Q: The target, a RIO-like serine/threonine protein kinase from Bacillales, has this sequence: MMKETNSSKEYHFIGEGKQGRVFRISPNCCIKVYSEKRHAERERKAYQAAQGSPIIPKLHEYGSNYIIIDYVQGPTLKQYLKEKGYISKSITEQILSLLKEQERLGFTRIDAAVRHIFITEDMNLKLIDLTNCYQHTSSAPRMLLKSLNNMGFLHSFLEHVKGLDPTLYSKWKKMI
The starting minibinder has this one: MTPDERLEEFEKKADEVSKNGPHGSMDLLVKIFLDVSKNPNFSDEDFEEFVKIFIEAFRRLRQ

Predicted complex (target, then binder):
């Protein structure tokens, strides 16, 4: 959960998962610190393989138990949608493009919850947390769909998908 | 060892690492941070100070 803090504050702890903790270390960078070297290595390799992608933060530096990546400016997609109160066709198109980009990058997890997607000031989506990007999942993006449903946006999202990609809509409808 | 004693010890180690040069010192700083963080009997205030010490040492190393 992104906290509402004064962005002019000193550099600080951003969040913690089971595999690592994230700290903002400069206006444009954060460090993710891992208890286990194998987790750092796995995520580092994912970031290295995905460099150059429009949806992936830049990898600046790494070590045995840490990586340094872009601090993505802007809210999570969850926060953005909560403020807007609806999900637009344009945002839906960008979400579909993000999923296609995950596939192009060779990720086997073609999925992301709205809390793990950031929307920049330029209205571009960034995916953070590549921990599980090579873990196999179902052919439907269950985390995405569940997180949208929890916010009450699933129906409108799927109506947009139906208009944008009817084949994909039919496929996902069968699986939810 | 009390939380204050742990913070003081961490600060000393972080300072030593940050003063002793650039080679692999970030890996050592992160290792020390991880070792201290394994058993944090820290209040929220102690943890915030712990994190500030870590980040300051990190910034010093990157200069």
């Amino acid at each position: 959960m992104m906290k509402e803090t004064n962005s002019s504050k000193e550099y600080h702890f951003i969040g913690e998962g089971k595999q690592g903790r994230v700290f903002r270390i400069s206006p444009n960078c954060c460090i993710k610190v891992y208890s286990e070297k194998r987790h750092a290595e796995r995520e580092r390799k994912a970031y290295q393989a995905a460099q150059g992608s429009p949806i992936i933060p830049k990898l600046h530096e790494y070590g045995s138990n840490y990586i340094i990546i872009d601090y993505v400016q802007g809210p999570t997609l969850k926060q953005y949608l909560k403020e807007k109160g609806y999900i637009s066709k344009s945002i839906t198109e960008q979400i579909l493009s993000l999923l296609k980009e995950q596939e192009r990058l060779g990720f086997t997890r073609i999925d992301a919850a709205v809390r793990h997607i950031f929307i920049t000031e330029d209205m571009n989506l960034k995916l953070i947390d590549l921990t599980n990007c090579y873990q196999h999942t179902s052919s439907a993006p269950r985390m995405l769909l569940k997180s949208l449903n929890n916010m009450g946006f699933l129906h409108s999202f799927l109506e947009h998908v139906k208009g944008l990609d009817p084949t994909l809509y039919s496929k996902w409808k069968k699986m939810i | 060892m009390t939380p204050d004693e742990r913070l003081e010890e961490f600060e000393k180690k972080a300072d030593e690492v940050s003063k002793n040069g650039p080679h692999g010192s970030m890996d050592l700083l992160v290792k020390i941070f991880l070792d201290v963080s394994k058993n944090p009997n820290f209040s929220d205030e102690d943890f915030e100070e712990f994190v500030k010490i870590f980040i300051e040492a990190f910034r010093r190393l990157r200069q």
Where do they meet?

A: Every structure and binding effect discussed here is computed, not measured. The binder's second and third helices lie across the target's strands, covering a hydrophobic patch that includes target Phe13, Phe23, Ile25, Ile31, Val33, Tyr66 and Ile68. Binder Asp27 hydrogen-bonds to the backbone of target Ser64, and binder Arg62 forms a salt bridge with target Glu61. Each mutant is built on and compared with the template, the best design so far.

Q: Does Phe33Trp retain, exceed or fall short of the starting template's predicted binding?

A: It falls short. Binder Phe33, in the second helix, rests on target Phe23 and Val33. Tryptophan keeps only Phe23, which suggests that its larger ring fits less well.

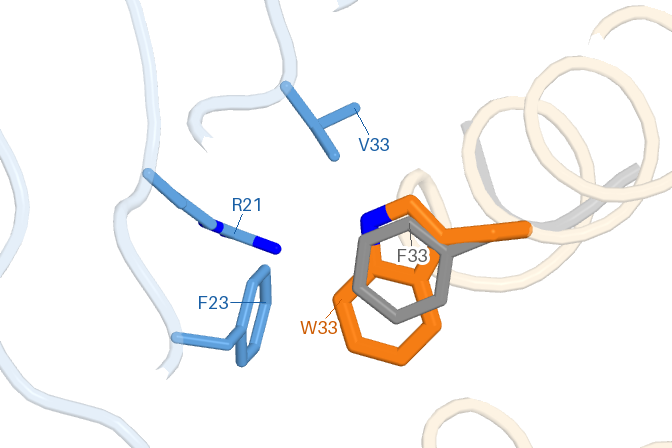
Phe33Trp near target Arg21, Phe23 and Val33, with the old side chain gray, the new one orange and target residues blue. Only one of the repeated predictions is pictured each time, with dashes for its possible hydrogen bonds; the text follows the consensus of the predictions, so the two can differ.

Q: True or false: Phe54Gln would boost predicted affinity.

A: False; it drops sharply. Binder Phe54, in the third helix, also lies against target Phe23 and Val33. The mutant has no reliable modelled pose, but a polar amide is probably a poor replacement for a ring on this greasy surface.

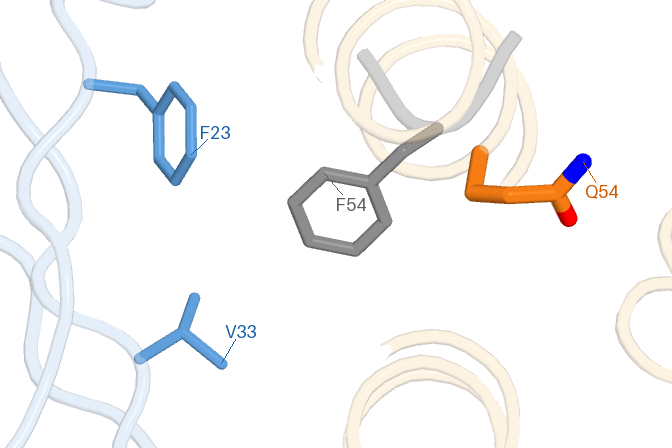
Phe54Gln beside target Phe23 and Val33.

Q: Is predicted binding lower or higher after Phe33Arg with Phe58Ala?

A: Much lower, and the binder cannot be placed with confidence. Phe33 covers target Phe23 and Val33, while Phe58, in the third helix, covers target Ile25, Ile31 and Ile68. One substitution brings charge to a hydrophobic patch and the other removes a ring, but their effects cannot be separated.

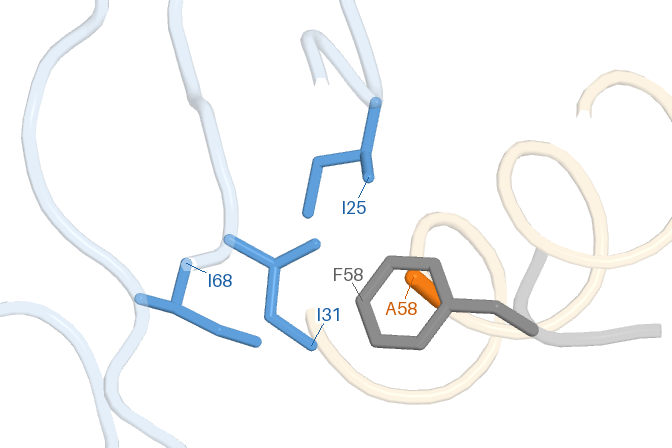
Phe58Ala with target Ile25, Ile31 and Ile68.

Q: Characterise the predicted outcome of Val51Ser.

A: Improved binding, so this mutant becomes the template. Serine, in the third helix, touches target Phe23 just as valine does. Binder Ile55 now reaches Phe23 too, and binder Phe47 reaches target Arg21. The smaller side chain may let the helix settle closer.

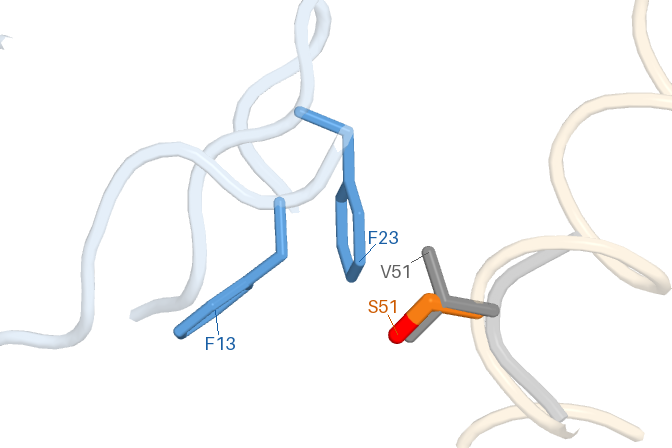
Val51Ser near target Phe13 and Phe23.

Q: Does Lys38Glu with Ile55Val retain, exceed or fall short of the template's predicted binding?

A: It falls short. Position 38, in the second helix, has no lasting target contact with either charge. In the third helix, Ile55 meets target Tyr11, His12 and Phe23, and valine trades His12 for Ile25. Binder Phe33 also loses target Val33. This pair alone cannot show which substitution is responsible.

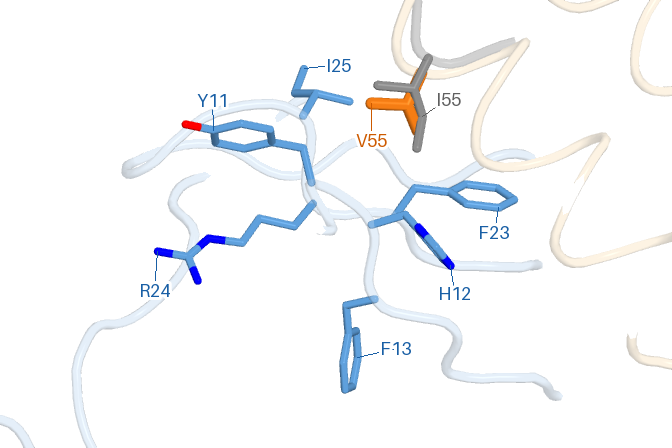
Ile55Val among target Tyr11, His12, Phe23 and Ile25.

Q: True or false: Ile55Val alone would raise predicted affinity.

A: False; it goes down. Valine again keeps target Tyr11 and Phe23 and exchanges His12 for Ile25. This substitution is therefore costly by itself, perhaps because isoleucine's extra carbon fills the space better.

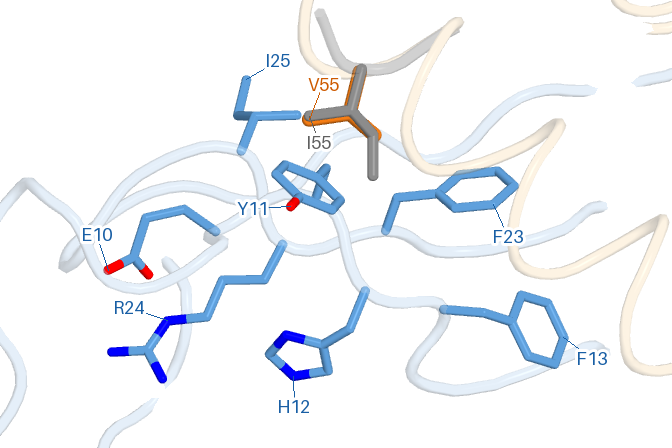
Ile55Val with target Tyr11, His12, Phe13, Phe23 and Ile25.

Q: Is predicted binding lower or higher after Ser37Ala with Asn41Asp?

A: Neither; it is essentially the same, and the template stays. Position 37, in the second helix, only grazes target Arg21 as serine or alanine. Position 41, in a loop, holds no steady contact either way, so little changes at the interface.

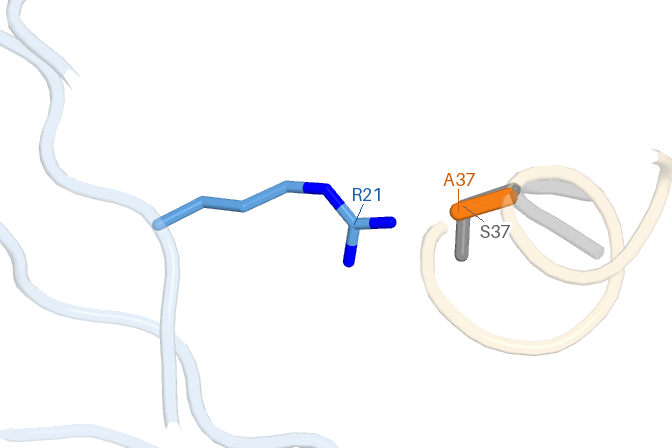
Ser37Ala next to target Arg21.

Q: How would you characterise the prediction for Leu29Ala?

A: Impaired binding. Neither side chain at this second-helix position engages the target, yet binder Phe54 loses target Ile31 while binder Phe47 gains target Phe23. Leucine may help hold the binder's helices in place.

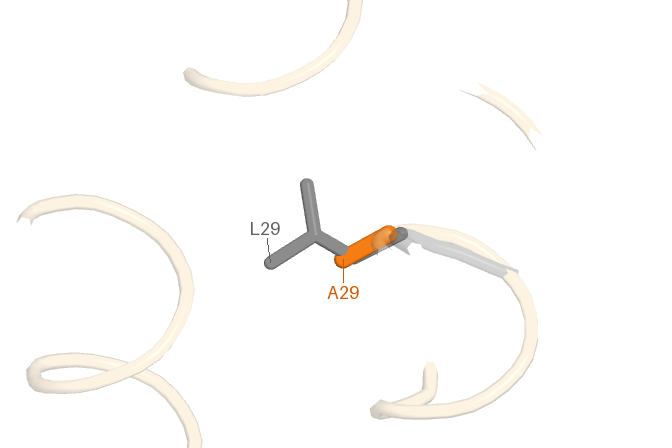
Leu29Ala, with no target residue close enough to draw.

Q: Does Lys38Glu with Phe58Val retain, exceed or fall short of the template's predicted binding?

A: It exceeds it, and both substitutions enter the template. Glu38 brushes target Ser35, where lysine has no regular contact. Val58 keeps target Ile25 but gives up the ring's contacts with Ile31 and Ile68, and binder Phe33 loses target Val33. These contacts do not explain the gain, and neither substitution appears alone, so the credit belongs to the pair.

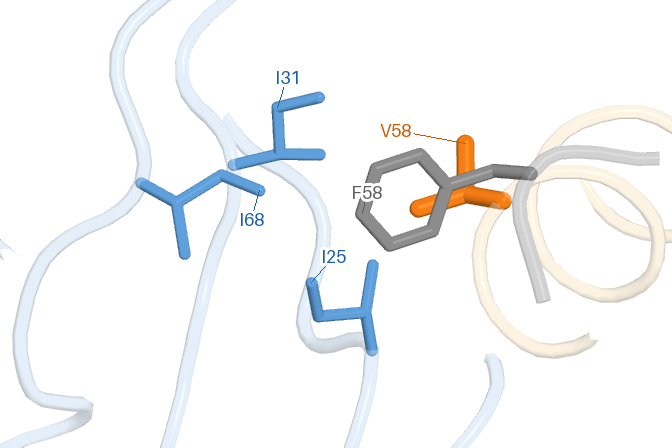
Phe58Val facing target Ile25, Ile31 and Ile68.

Q: True or false: Arg59Gln would boost predicted affinity.

A: True, it goes up, and this mutant is the new template. Arg59, in the third helix, leans on target Tyr11 and Ile25 and hydrogen-bonds to the Ile25 backbone. Glutamine keeps just the hydrogen bond, and binder Phe33 regains target Val33. A shorter, neutral side chain may make that bond at less cost in lost flexibility and displaced water.

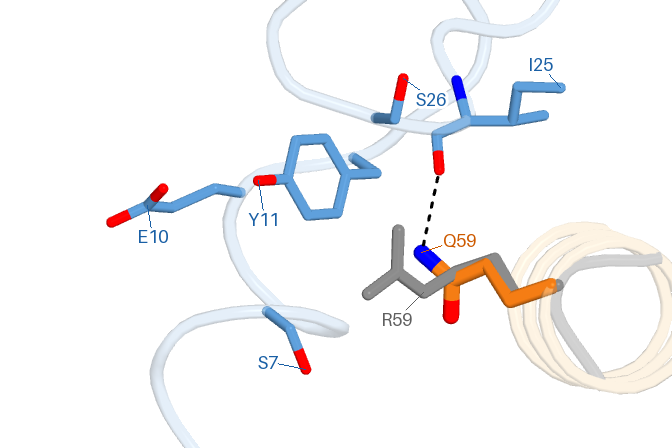
Arg59Gln near target Tyr11, Ile25 and Ser26.

Q: Is predicted binding lower or higher after Lys12Arg?

A: Lower. Neither residue at this first-helix position has a steady target contact. Binder Phe47 picks up target Arg21 and Phe23 while binder Phe33 loses target Val33, but why such a conservative substitution hurts is unclear.

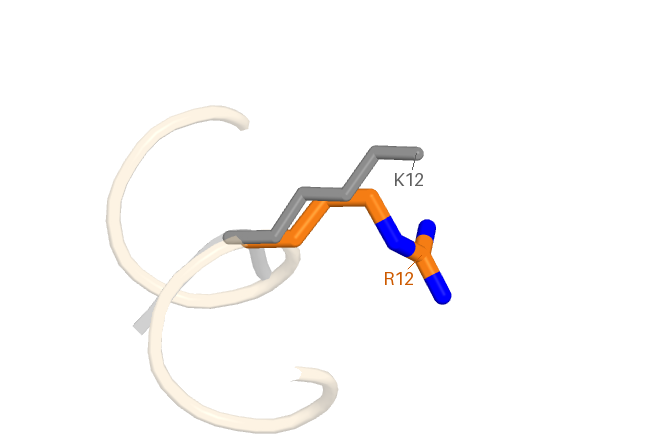
Lys12Arg, with no target residue within drawing range.

Q: Characterise the predicted outcome of Arg6Lys with Glu56Asp.

A: Impaired binding. Both positions, in the first and third helices respectively, lack stable target contacts before and after, and binder Phe47 again gains target Arg21 and Phe23. Aspartate favors helices less than glutamate does, which might matter, but neither substitution can be singled out.

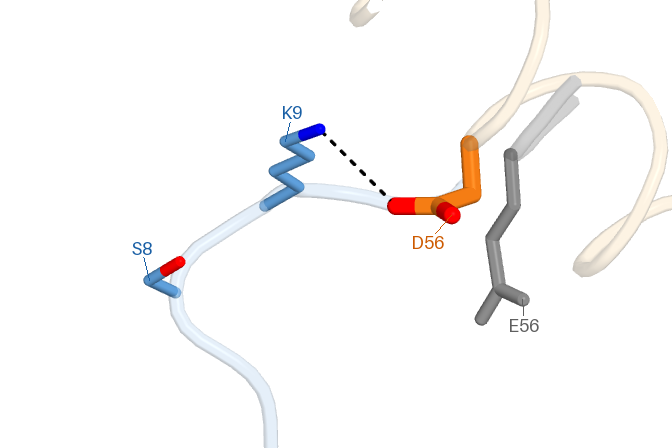
Glu56Asp near target Ser8 and Lys9.

Q: Does Asn20Ala retain, exceed or fall short of the template's predicted binding?

A: It falls short. This first-helix position stays off the target in both forms. As with Lys12Arg, binder Phe47 gains target Arg21 and Phe23, and binder Phe33 loses target Val33. Any effect is presumably indirect.

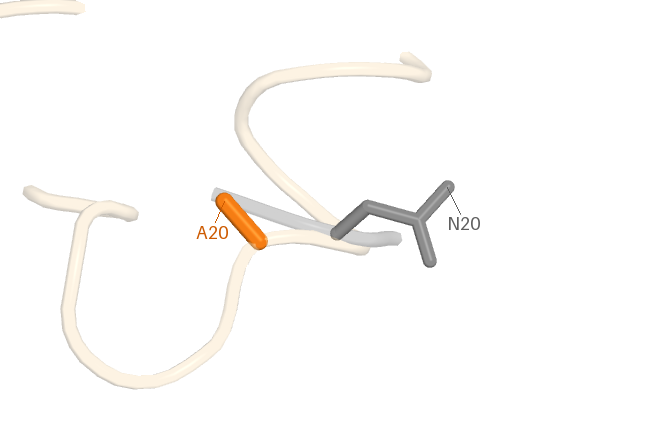
Asn20Ala, with no target residue near enough to show.

Q: True or false: Gly24Asp would raise predicted affinity.

A: False; it goes down. Neither residue at this loop position engages the target. Binder Glu38 gains a hydrogen bond to target Ser35, and the same shifts at Phe47 and Phe33 recur. Glycine may allow a turn that aspartate strains.

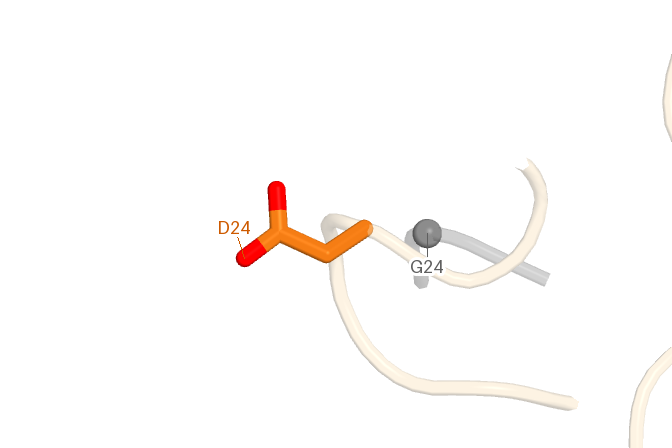
Gly24Asp, with no target residue drawn nearby.

Q: Is predicted binding lower or higher after Met26Arg?

A: Far lower. Binder Met26, in the second helix, lies against target Tyr66, and the arginine mutant has no dependable pose. A flexible, nonpolar side chain probably suits that ring's surroundings better than a charged one.

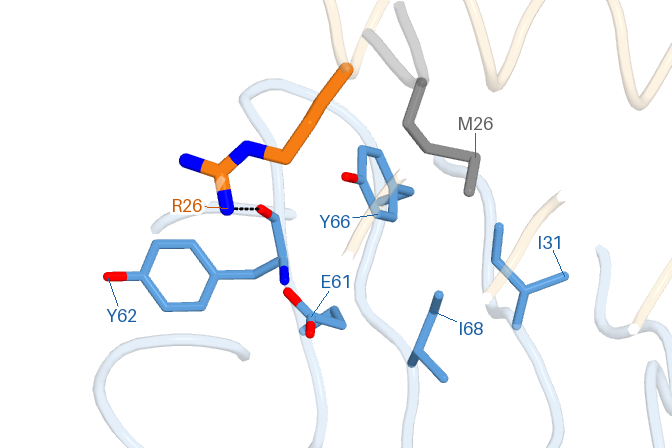
Met26Arg near target Ile31, Glu61, Tyr66 and Ile68.

Q: Characterise the predicted outcome of Phe47Ile.

A: Impaired binding. Binder Phe47, in the third helix, rests on target Phe13, whereas isoleucine merely skims target Arg21. Binder Glu38 now presses against target Ser35 and hydrogen-bonds to it, while binder Phe33 loses target Val33. Losing the ring-to-ring contact is a likely cause.

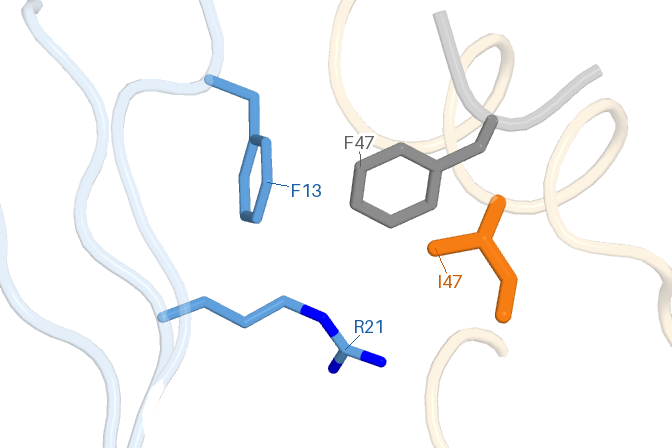
Phe47Ile with target Phe13 and Arg21.

Q: Which design comes out best overall?

A: The one carrying Val51Ser, Lys38Glu, Phe58Val and Arg59Gln. Its predicted binding is far better than the starting design's, and its interface is modelled with confidence. Its sequence is: MTPDERLEEFEKKADEVSKNGPHGSMDLLVKIFLDVSENPNFSDEDFEEFSKIFIEAVQRLRQ

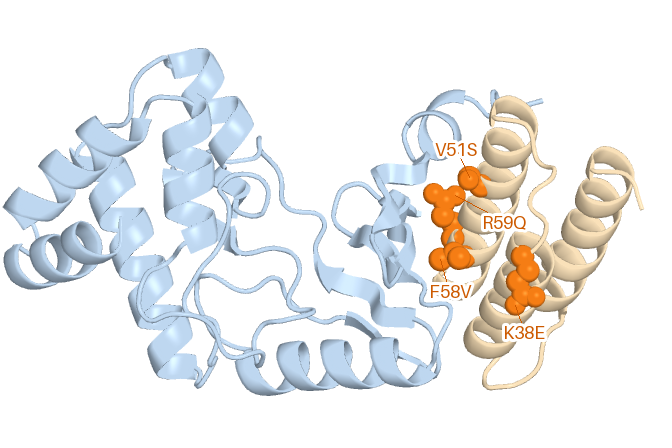
The final complex, with the target pale blue, the binder pale orange and the side chains that differ from the start as orange spheres.

Q: What does this target want from a binder?

A: The predictions favor a hydrophobic face with binder Phe33 and Phe54 over target Phe23 and Val33, Phe47 against target Phe13, Met26 on target Tyr66, and Ile55 reaching target Tyr11, His12, Phe23 and Ile25. Binder Val30 and Leu34, never varied, extend that face toward target Asn65. Smaller side chains are favored in places: serine at 51 and, when paired with Glu38, valine at 58.

Polar contacts complete the modelled interface. Neutral Gln59 is preferred to arginine for bonding to the backbone of target Ile25, while binder Asp27, Ser37 and Arg62 pair with target Ser64, Arg21 and Glu61, respectively.

The predictions argue against arginine at 26, glutamine at 54, tryptophan at 33, isoleucine at 47 and valine at 55. They also favor keeping binder Lys12, Asn20, Gly24 and Leu29, so a residue off the interface is not necessarily free to change.